Side-chain replacements in a nanobody directed at a bacterial DUF503 protein

The target is a bacterial DUF503 domain-containing protein, with the sequence: MHVGTCEIRLRLHQIDSLKAKRGICKSLVAQLRNRFNVSVSEVEHLDSKEYLGLGIGSVSSSKAVIDQSFMRILEVLSDDRRFEVEDYAQTYL

The starting nanobody, numbered sequentially along its chain, is: QVQLQESGGGLVQPGGSLRLSCAASGLTSNRHVWSWYRQAPGKERELVATTNIRTDSTQYADSVKGRFTISRDNAKNTVSLQMNSLKPEDTAVYYCNLFAYVSGKFKFYWGQGTQVTVSS

The predicted pose of the binder on its target:
């Protein structure tokens, strides 16, 4: 059994309020949970209008499946015009 | 079209050193993240090291910290992995991986791999 995590820092484009950010975050979390069999939530930068820090967890019998899920998530996030993927870090437990 | 080519693999004795390189062709942006992965025979592929050109962040797998150093030459669009104090456990095919902005979006690209064998 393999467990992987991916932490992703998103730079938000011109967000006017934390309320607007929370709307983006809620929508994004729901989208990722629906498309990918992962656990996902905001874990860093909770009080920032400039950044959104996502934490993603995945479990599989194969590291390759976990890797592919994280790569696909990063590609999906990169296509969203509301933010930019600034950095990410993967860890396997 | 982005293409990655690794080089620098080979046979080395325990305690020795190798330097791997990976060159990207077709790259039109400096918005990218380099990684090295490896896969030993009968084992799953694992992440070894990552460097983000924009933020200068780097990360290493615990098994290689203090022994391996990732570096890059942005002018030549290359990444390198300096591997010191090599152990038999480091024997694997090493893959270059790039997350890069191409044709309006970010995608992951893989090299073909280079063999590193650590044996007495």
């Amino acid at each position: 059994m393999h467990v992987g995590t991916c932490e992703i820092r998103l730079r938000l484009h011109q967000i006017d309020s934390l309320k607007a950010k929370r709307g983006i975050c809620k929508s994004l979390v729901a989208q990722l949970r629906n498309r990918f069999n992962v656990s996902v939530s905001e874990v860093e930068h909770l009080d920032s209008k400039e950044y959104l820090g996502l934490g993603i967890g995945s479990v599989s019998s194969s590291k390759a499946v976990i890797d592919q899920s994280f790569m696909r998530i990063l590609e999906v996030l990169s296509d969203d015009r509301r933010f930019e993927v600034e950095d990410y870090a993967q860890t396997y437990l | 079209q982005v293409q990655l080519q690794e080089s620098g693999g080979g046979l080395v004795q325990p305690g020795g050193s190798l330097r791997l390189s990976c060159a990207a062709s077709g790259l039109t942006s400096n918005r990218h993240v380099w990684s090295w992965y490896r896969q030993a025979p009968g084992k799953e592929r694992e992440l070894v090291a990552t460097t983000n050109i924009r933020t200068d962040s780097t990360q290493y797998a615990d098994s290689v910290k203090g022994r391996f150093t990732i570096s890059r030459d942005n002018a030549k669009n290359t990444v390198s992995l300096q591997m010191n104090s090599l152990k038999p456990e480091d024997t694997a095919v090493y893959y270059c991986n790039l997350f890069a902005y191409v044709s309006g979006k970010f995608k992951f690209y893989w090299g073909q791999g280079t063999q590193v064998t650590v044996s007495s």

All structures and binding effects described here are computed, and none has been measured.

The first variant combines R54H in CDR2 with F108Y in CDR3, and its predicted engagement of the target falls far below that of the starting design, its parent. In the parent, R54 forms a salt bridge with target E84 and hydrogen-bonds to the backbone of target E86, while F108 lies against target helix residues M71, L74 and E75. Histidine is shorter and mostly uncharged, and tyrosine adds a polar hydroxyl, but the variant cannot be placed reliably enough to separate their effects.

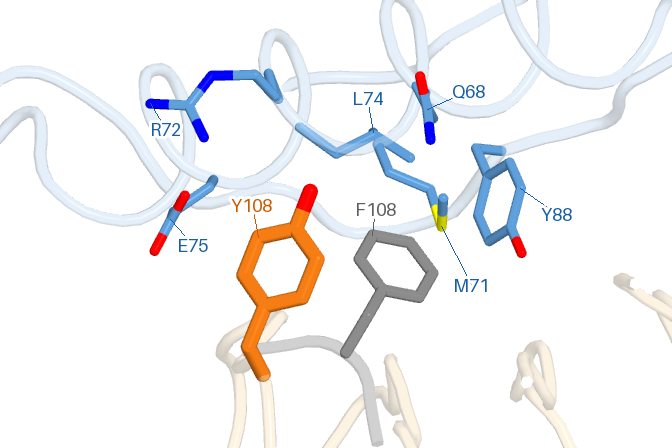
F108Y near target M71, L74, E75 and Y88, with the old side chain gray, the new one orange and target residues blue. These views use one predicted model apiece and draw its polar contacts as dashes; some don't hold up in repeat predictions, and the text doesn't count them.

The CDR3 variant K107E with F108L is judged a weaker predicted binder than the parent. E107 loses the lysine's marginal contact with target E75, whose charge it now shares. L108 still meets target E75 but gives up target M71 and L74, and the nanobody shifts position. Both charge repulsion and the smaller side chain may contribute.

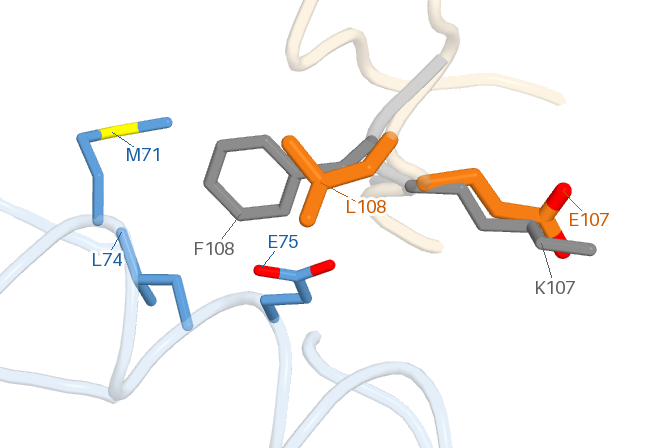
F108L and K107E near target M71, L74 and E75, with the old binder laid onto the new pose.

Consider S57R in CDR2 with F106L in CDR3. Predicted affinity rises, and this variant becomes the parent. S57 offers only a hydrogen bond to target D87, whereas the longer, positive arginine forms a salt bridge with it and reaches target A89 and the backbone of target Y88. L106 keeps contact with target S78 and adds a backbone hydrogen bond to it, so either replacement could help.

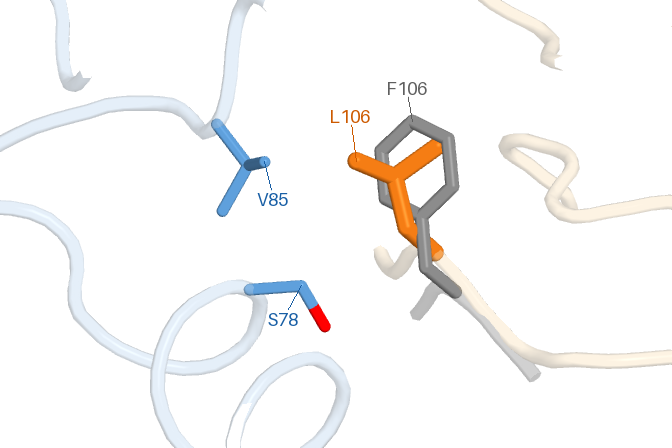
F106L near target S78 and V85.

Given T55S in CDR2 and F108W, the model expects diminished binding. Serine lacks threonine's methyl group, and position 55 loses both its packing and its hydrogen bond with target D87. W108 retains the phenylalanine's packing partners, but its hydrogen bond goes to the backbone of target M71, and the one to target E75 disappears. Binder N52, R57 and Q59 also lose contacts along the target strand.

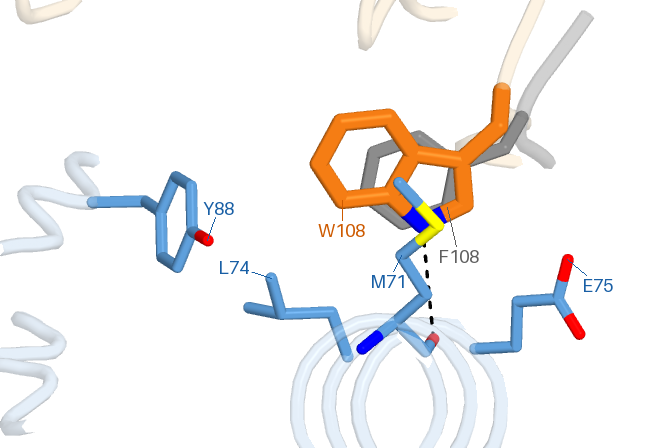
F108W near target M71, L74, E75 and Y88.

The predicted effect of N52G with Q59M, both in CDR2, is a large reduction in engagement. N52 hydrogen-bonds to target D87 and the backbone of target E86, whereas glycine merely grazes target Y88. Methionine rests on target Q90 but cannot reproduce the glutamine's hydrogen bond to its backbone. Removing both amides plausibly loosens the hold on this strand.

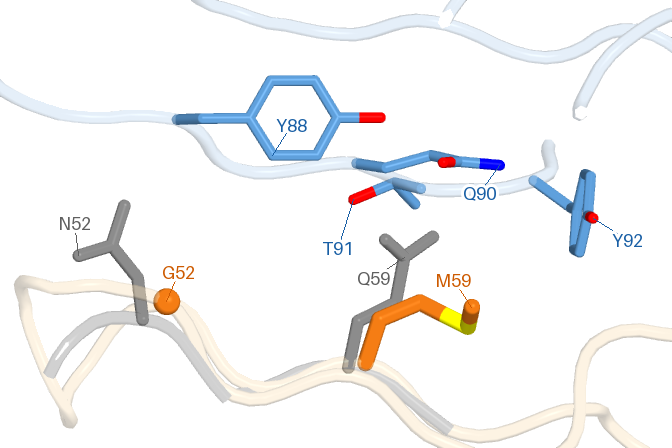
Q59M and N52G near target Y88, Q90 and Y92, with the old binder laid onto the new pose.

The variant L106F with K107R is judged better than the parent in predicted binding, and succeeds it. The restored F106 makes the same contacts with target S78 as leucine. R107 lies along target E75, which lysine only brushes, and forms a salt bridge with target D79. This charge pairing is the likelier source of the gain, although it is not tested alone.

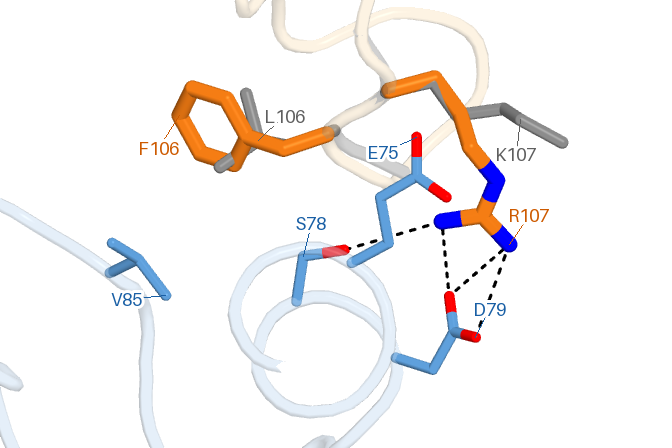
L106F and K107R near target E75, S78, D79 and V85.

Consider N52G with the CDR3 replacement F99Y. Predicted affinity drops sharply, and no dependable complex emerges. Glycine again removes the amide that bonds to target E86 and D87, while tyrosine adds a hydroxyl to a ring seated against target L74 and Y88. Both variants containing G52 fare very poorly, which casts suspicion on it.

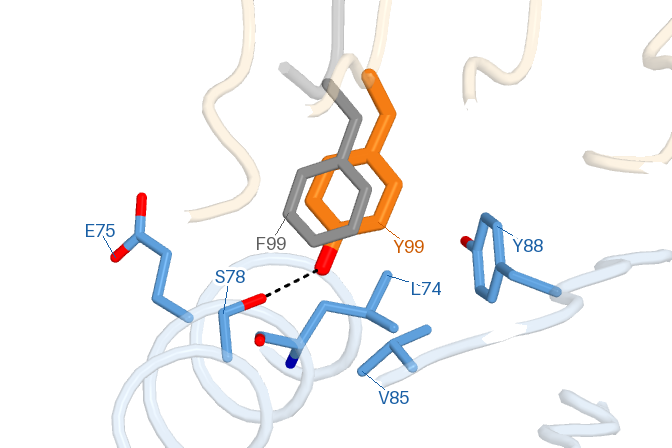
F99Y near target L74, V85 and Y88.

Given N30S in CDR1 and F99Y, binding is expected to weaken. Neither residue at position 30 makes lasting contact with the target. Y99 keeps the ring's contacts and adds both packing with target V85 and a hydrogen bond to the backbone of target L74. Framework Y37 loses a hydrogen bond to target D67, but the contacts do not clearly explain the decline.

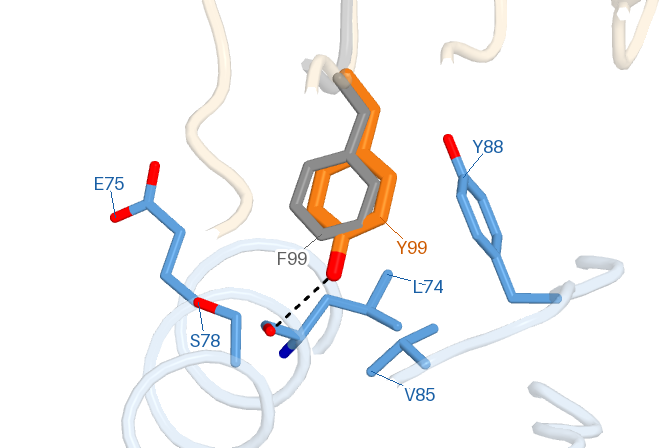
F99Y near target L74, S78, V85 and Y88.

With V33A in CDR1 and F99Y, predicted engagement improves, and both replacements pass into a new parent. Y99 again bonds to the backbone of target L74, and the smaller A33 still touches target Y88. Binder L47 gains contact with target Y92 and binder I53 a backbone hydrogen bond to target D87, although several other hydrogen bonds are lost. Since F99Y does not help alongside N30S, alanine may be what lets the nanobody settle more favorably.

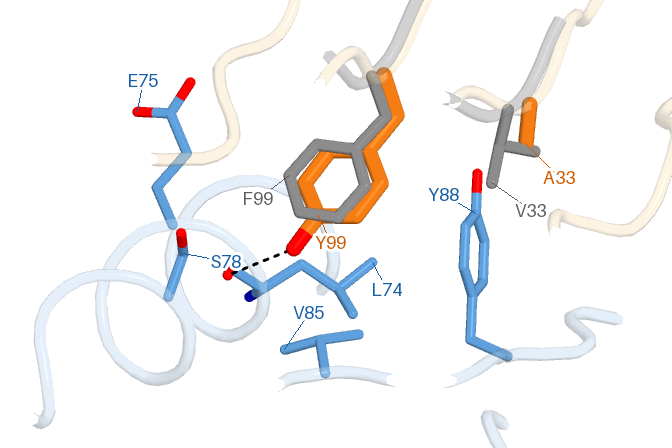
F99Y and V33A near target L74, V85 and Y88.

The variant A33V with T50M in CDR2 is judged far worse than the parent in predicted binding. V33 contacts target Y88 as alanine does, and M50 now presses on the same ring, which threonine scarcely reaches. The recently gained contacts of binder L47 and I53 vanish, although binder N52 and T55 recover hydrogen bonds. Two larger side chains may crowd target Y88.

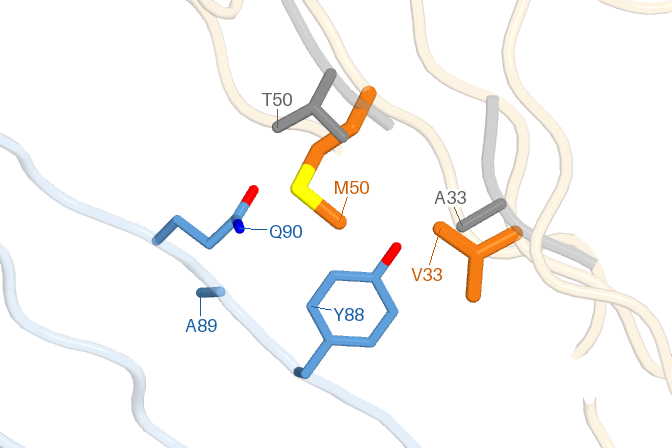
T50M and A33V near target Y88, A89 and Q90.

Consider I53R in CDR2 with Y99D. Predicted affinity is greatly lowered, and the variant's position is uncertain. In the parent, I53 lies against target D87 and Y88, and Y99 against target L74 and Y88. Introducing charges on these largely nonpolar contacts probably carries a high desolvation cost.

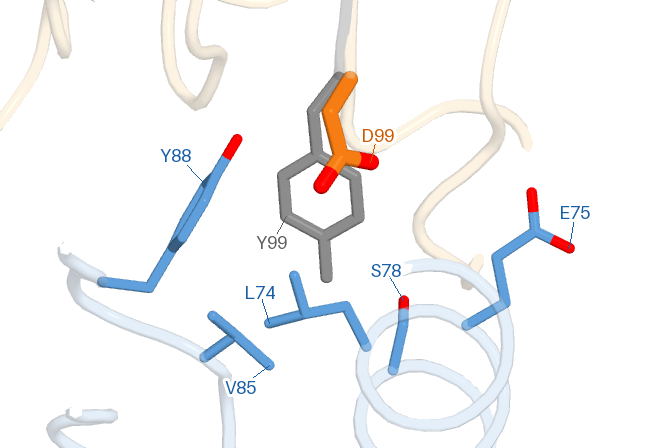
Y99D near target L74, V85 and Y88, with the variant laid onto the earlier design's pose.

Given N52S and F108Y, the model expects much weaker binding. S52 only skims target D87, on which asparagine rests. Y108 keeps target M71 and E75 but loses target L74 and the backbone hydrogen bond to E75. Neighboring binder R107 also loses its salt bridge with target D79, suggesting that the hydroxyl unsettles CDR3.

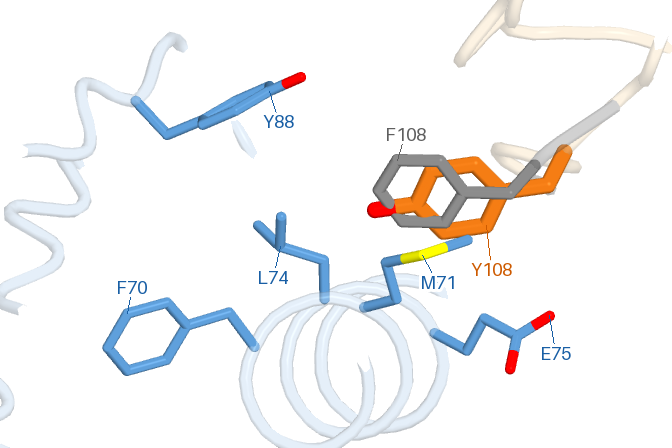
F108Y near target M71, L74, E75 and Y88.

The predicted effect of N52S with Y99F leaves engagement about the same, and the parent is retained. S52 here hydrogen-bonds to target D87. F99 gives up the bond to the backbone of target L74 but stays against target L74 and Y88, so the hydroxyl appears dispensable. The tolerance of serine also points to F108Y as the main liability in the preceding variant.

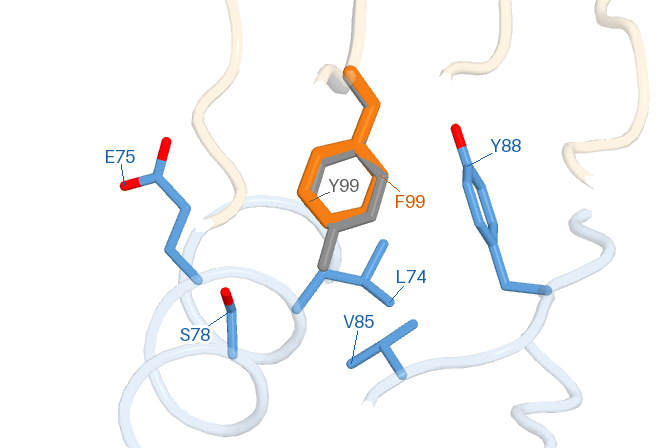
Y99F near target L74, V85 and Y88.

The variant T55I with F108L is judged a far weaker predicted binder, with no trustworthy placement. T55 has only a faint contact with target D87 in the parent, and isoleucine offers that carboxylate no polar partner. Leucine again removes the ring spanning target M71, L74 and E75, which may be the greater loss.

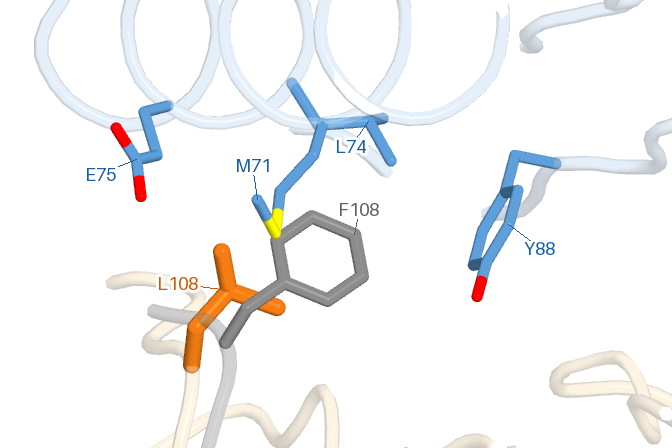
F108L near target M71, L74, E75 and Y88.

Consider Y99I with F108I. Predicted affinity falls steeply, and the binding arrangement is unresolved. Both parental rings contact target L74. Isoleucine is hydrophobic but shorter and branched, so the result suggests that this surface needs aromatic shape and reach at one or both positions.

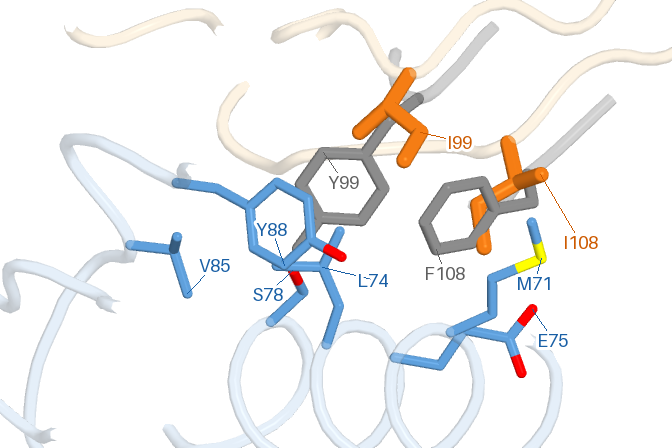
Y99I and F108I near target M71, L74, E75 and Y88.

Given R54V and F108Y, expected binding is greatly diminished. Valine removes a positive charge near target R11 and keeps contact with target E86, but position 54 loses its packing and backbone hydrogen bond with target D87. Y108 again lets go of target L74, and binder R107 again parts from target E75 and D79, repeating the disturbance seen alongside N52S.

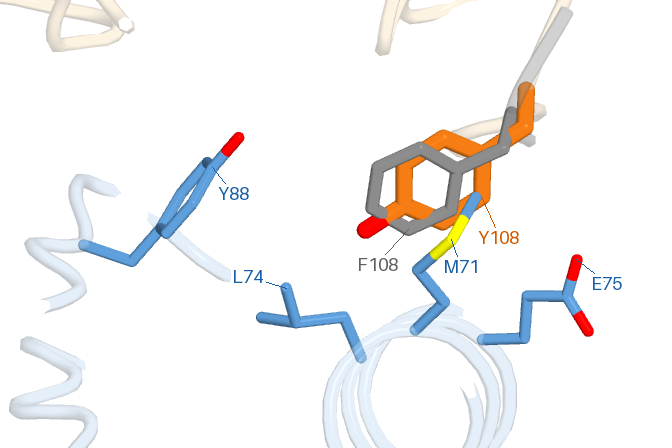
F108Y near target M71, L74, E75 and Y88.

With Y99R and F106V, predicted engagement is far below the parent's, and the model finds no convincing complex. Arginine puts a charge where the tyrosine ring meets target L74 and Y88, and valine may be too short to cover target S78 and V85 as F106 does. Their contributions cannot be separated.

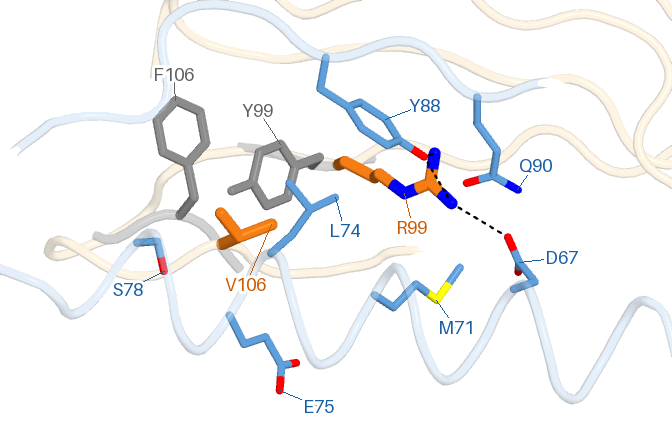
Y99R and F106V near target L74, S78 and Y88.

The best design overall therefore carries V33A, S57R, F99Y and K107R. Its interface is modelled with confidence, and its predicted binding is far better than that of the starting nanobody. Its sequence is: QVQLQESGGGLVQPGGSLRLSCAASGLTSNRHAWSWYRQAPGKERELVATTNIRTDRTQYADSVKGRFTISRDNAKNTVSLQMNSLKPEDTAVYYCNLYAYVSGKFRFYWGQGTQVTVSS

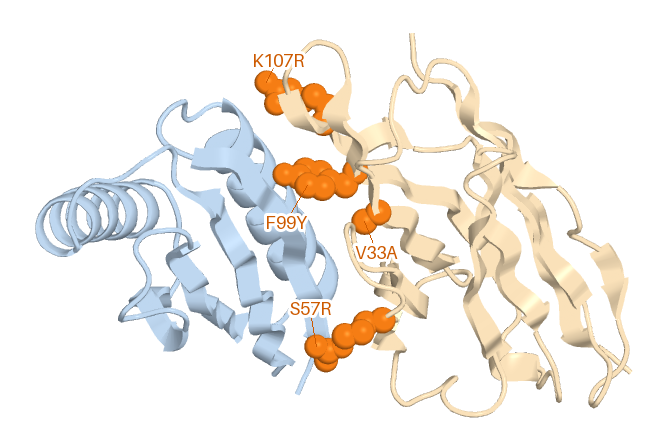
The final complex, with the target pale blue, the binder pale orange and side chains that differ from the start as orange spheres.

Although replacements are only tested in pairs, the predictions favor a consistent set of features. Foremost is aromatic coverage of the target patch formed by M71, L74 and Y88, with phenylalanine at binder position 108 and tyrosine or phenylalanine at 99. Framework Y37 and W110 add to the cover of target M71. Binder position 106 accepts phenylalanine or leucine against target S78, and arginine at 107 suits the acidic target residues E75 and D79.

Along the target strand, the predictions favor a small residue at binder position 33, asparagine or serine at 52, and retention of I53 and R54, whose backbones bond to target D87. Binder R57 arrives with an improvement but is not among the final contacts, so its lasting role is uncertain. The changes to avoid, on this computed evidence, are any of the tested substitutes for F108, a charged or aliphatic residue at 99, glycine at 52, an acid at 107, and added bulk at 33 and 50 together.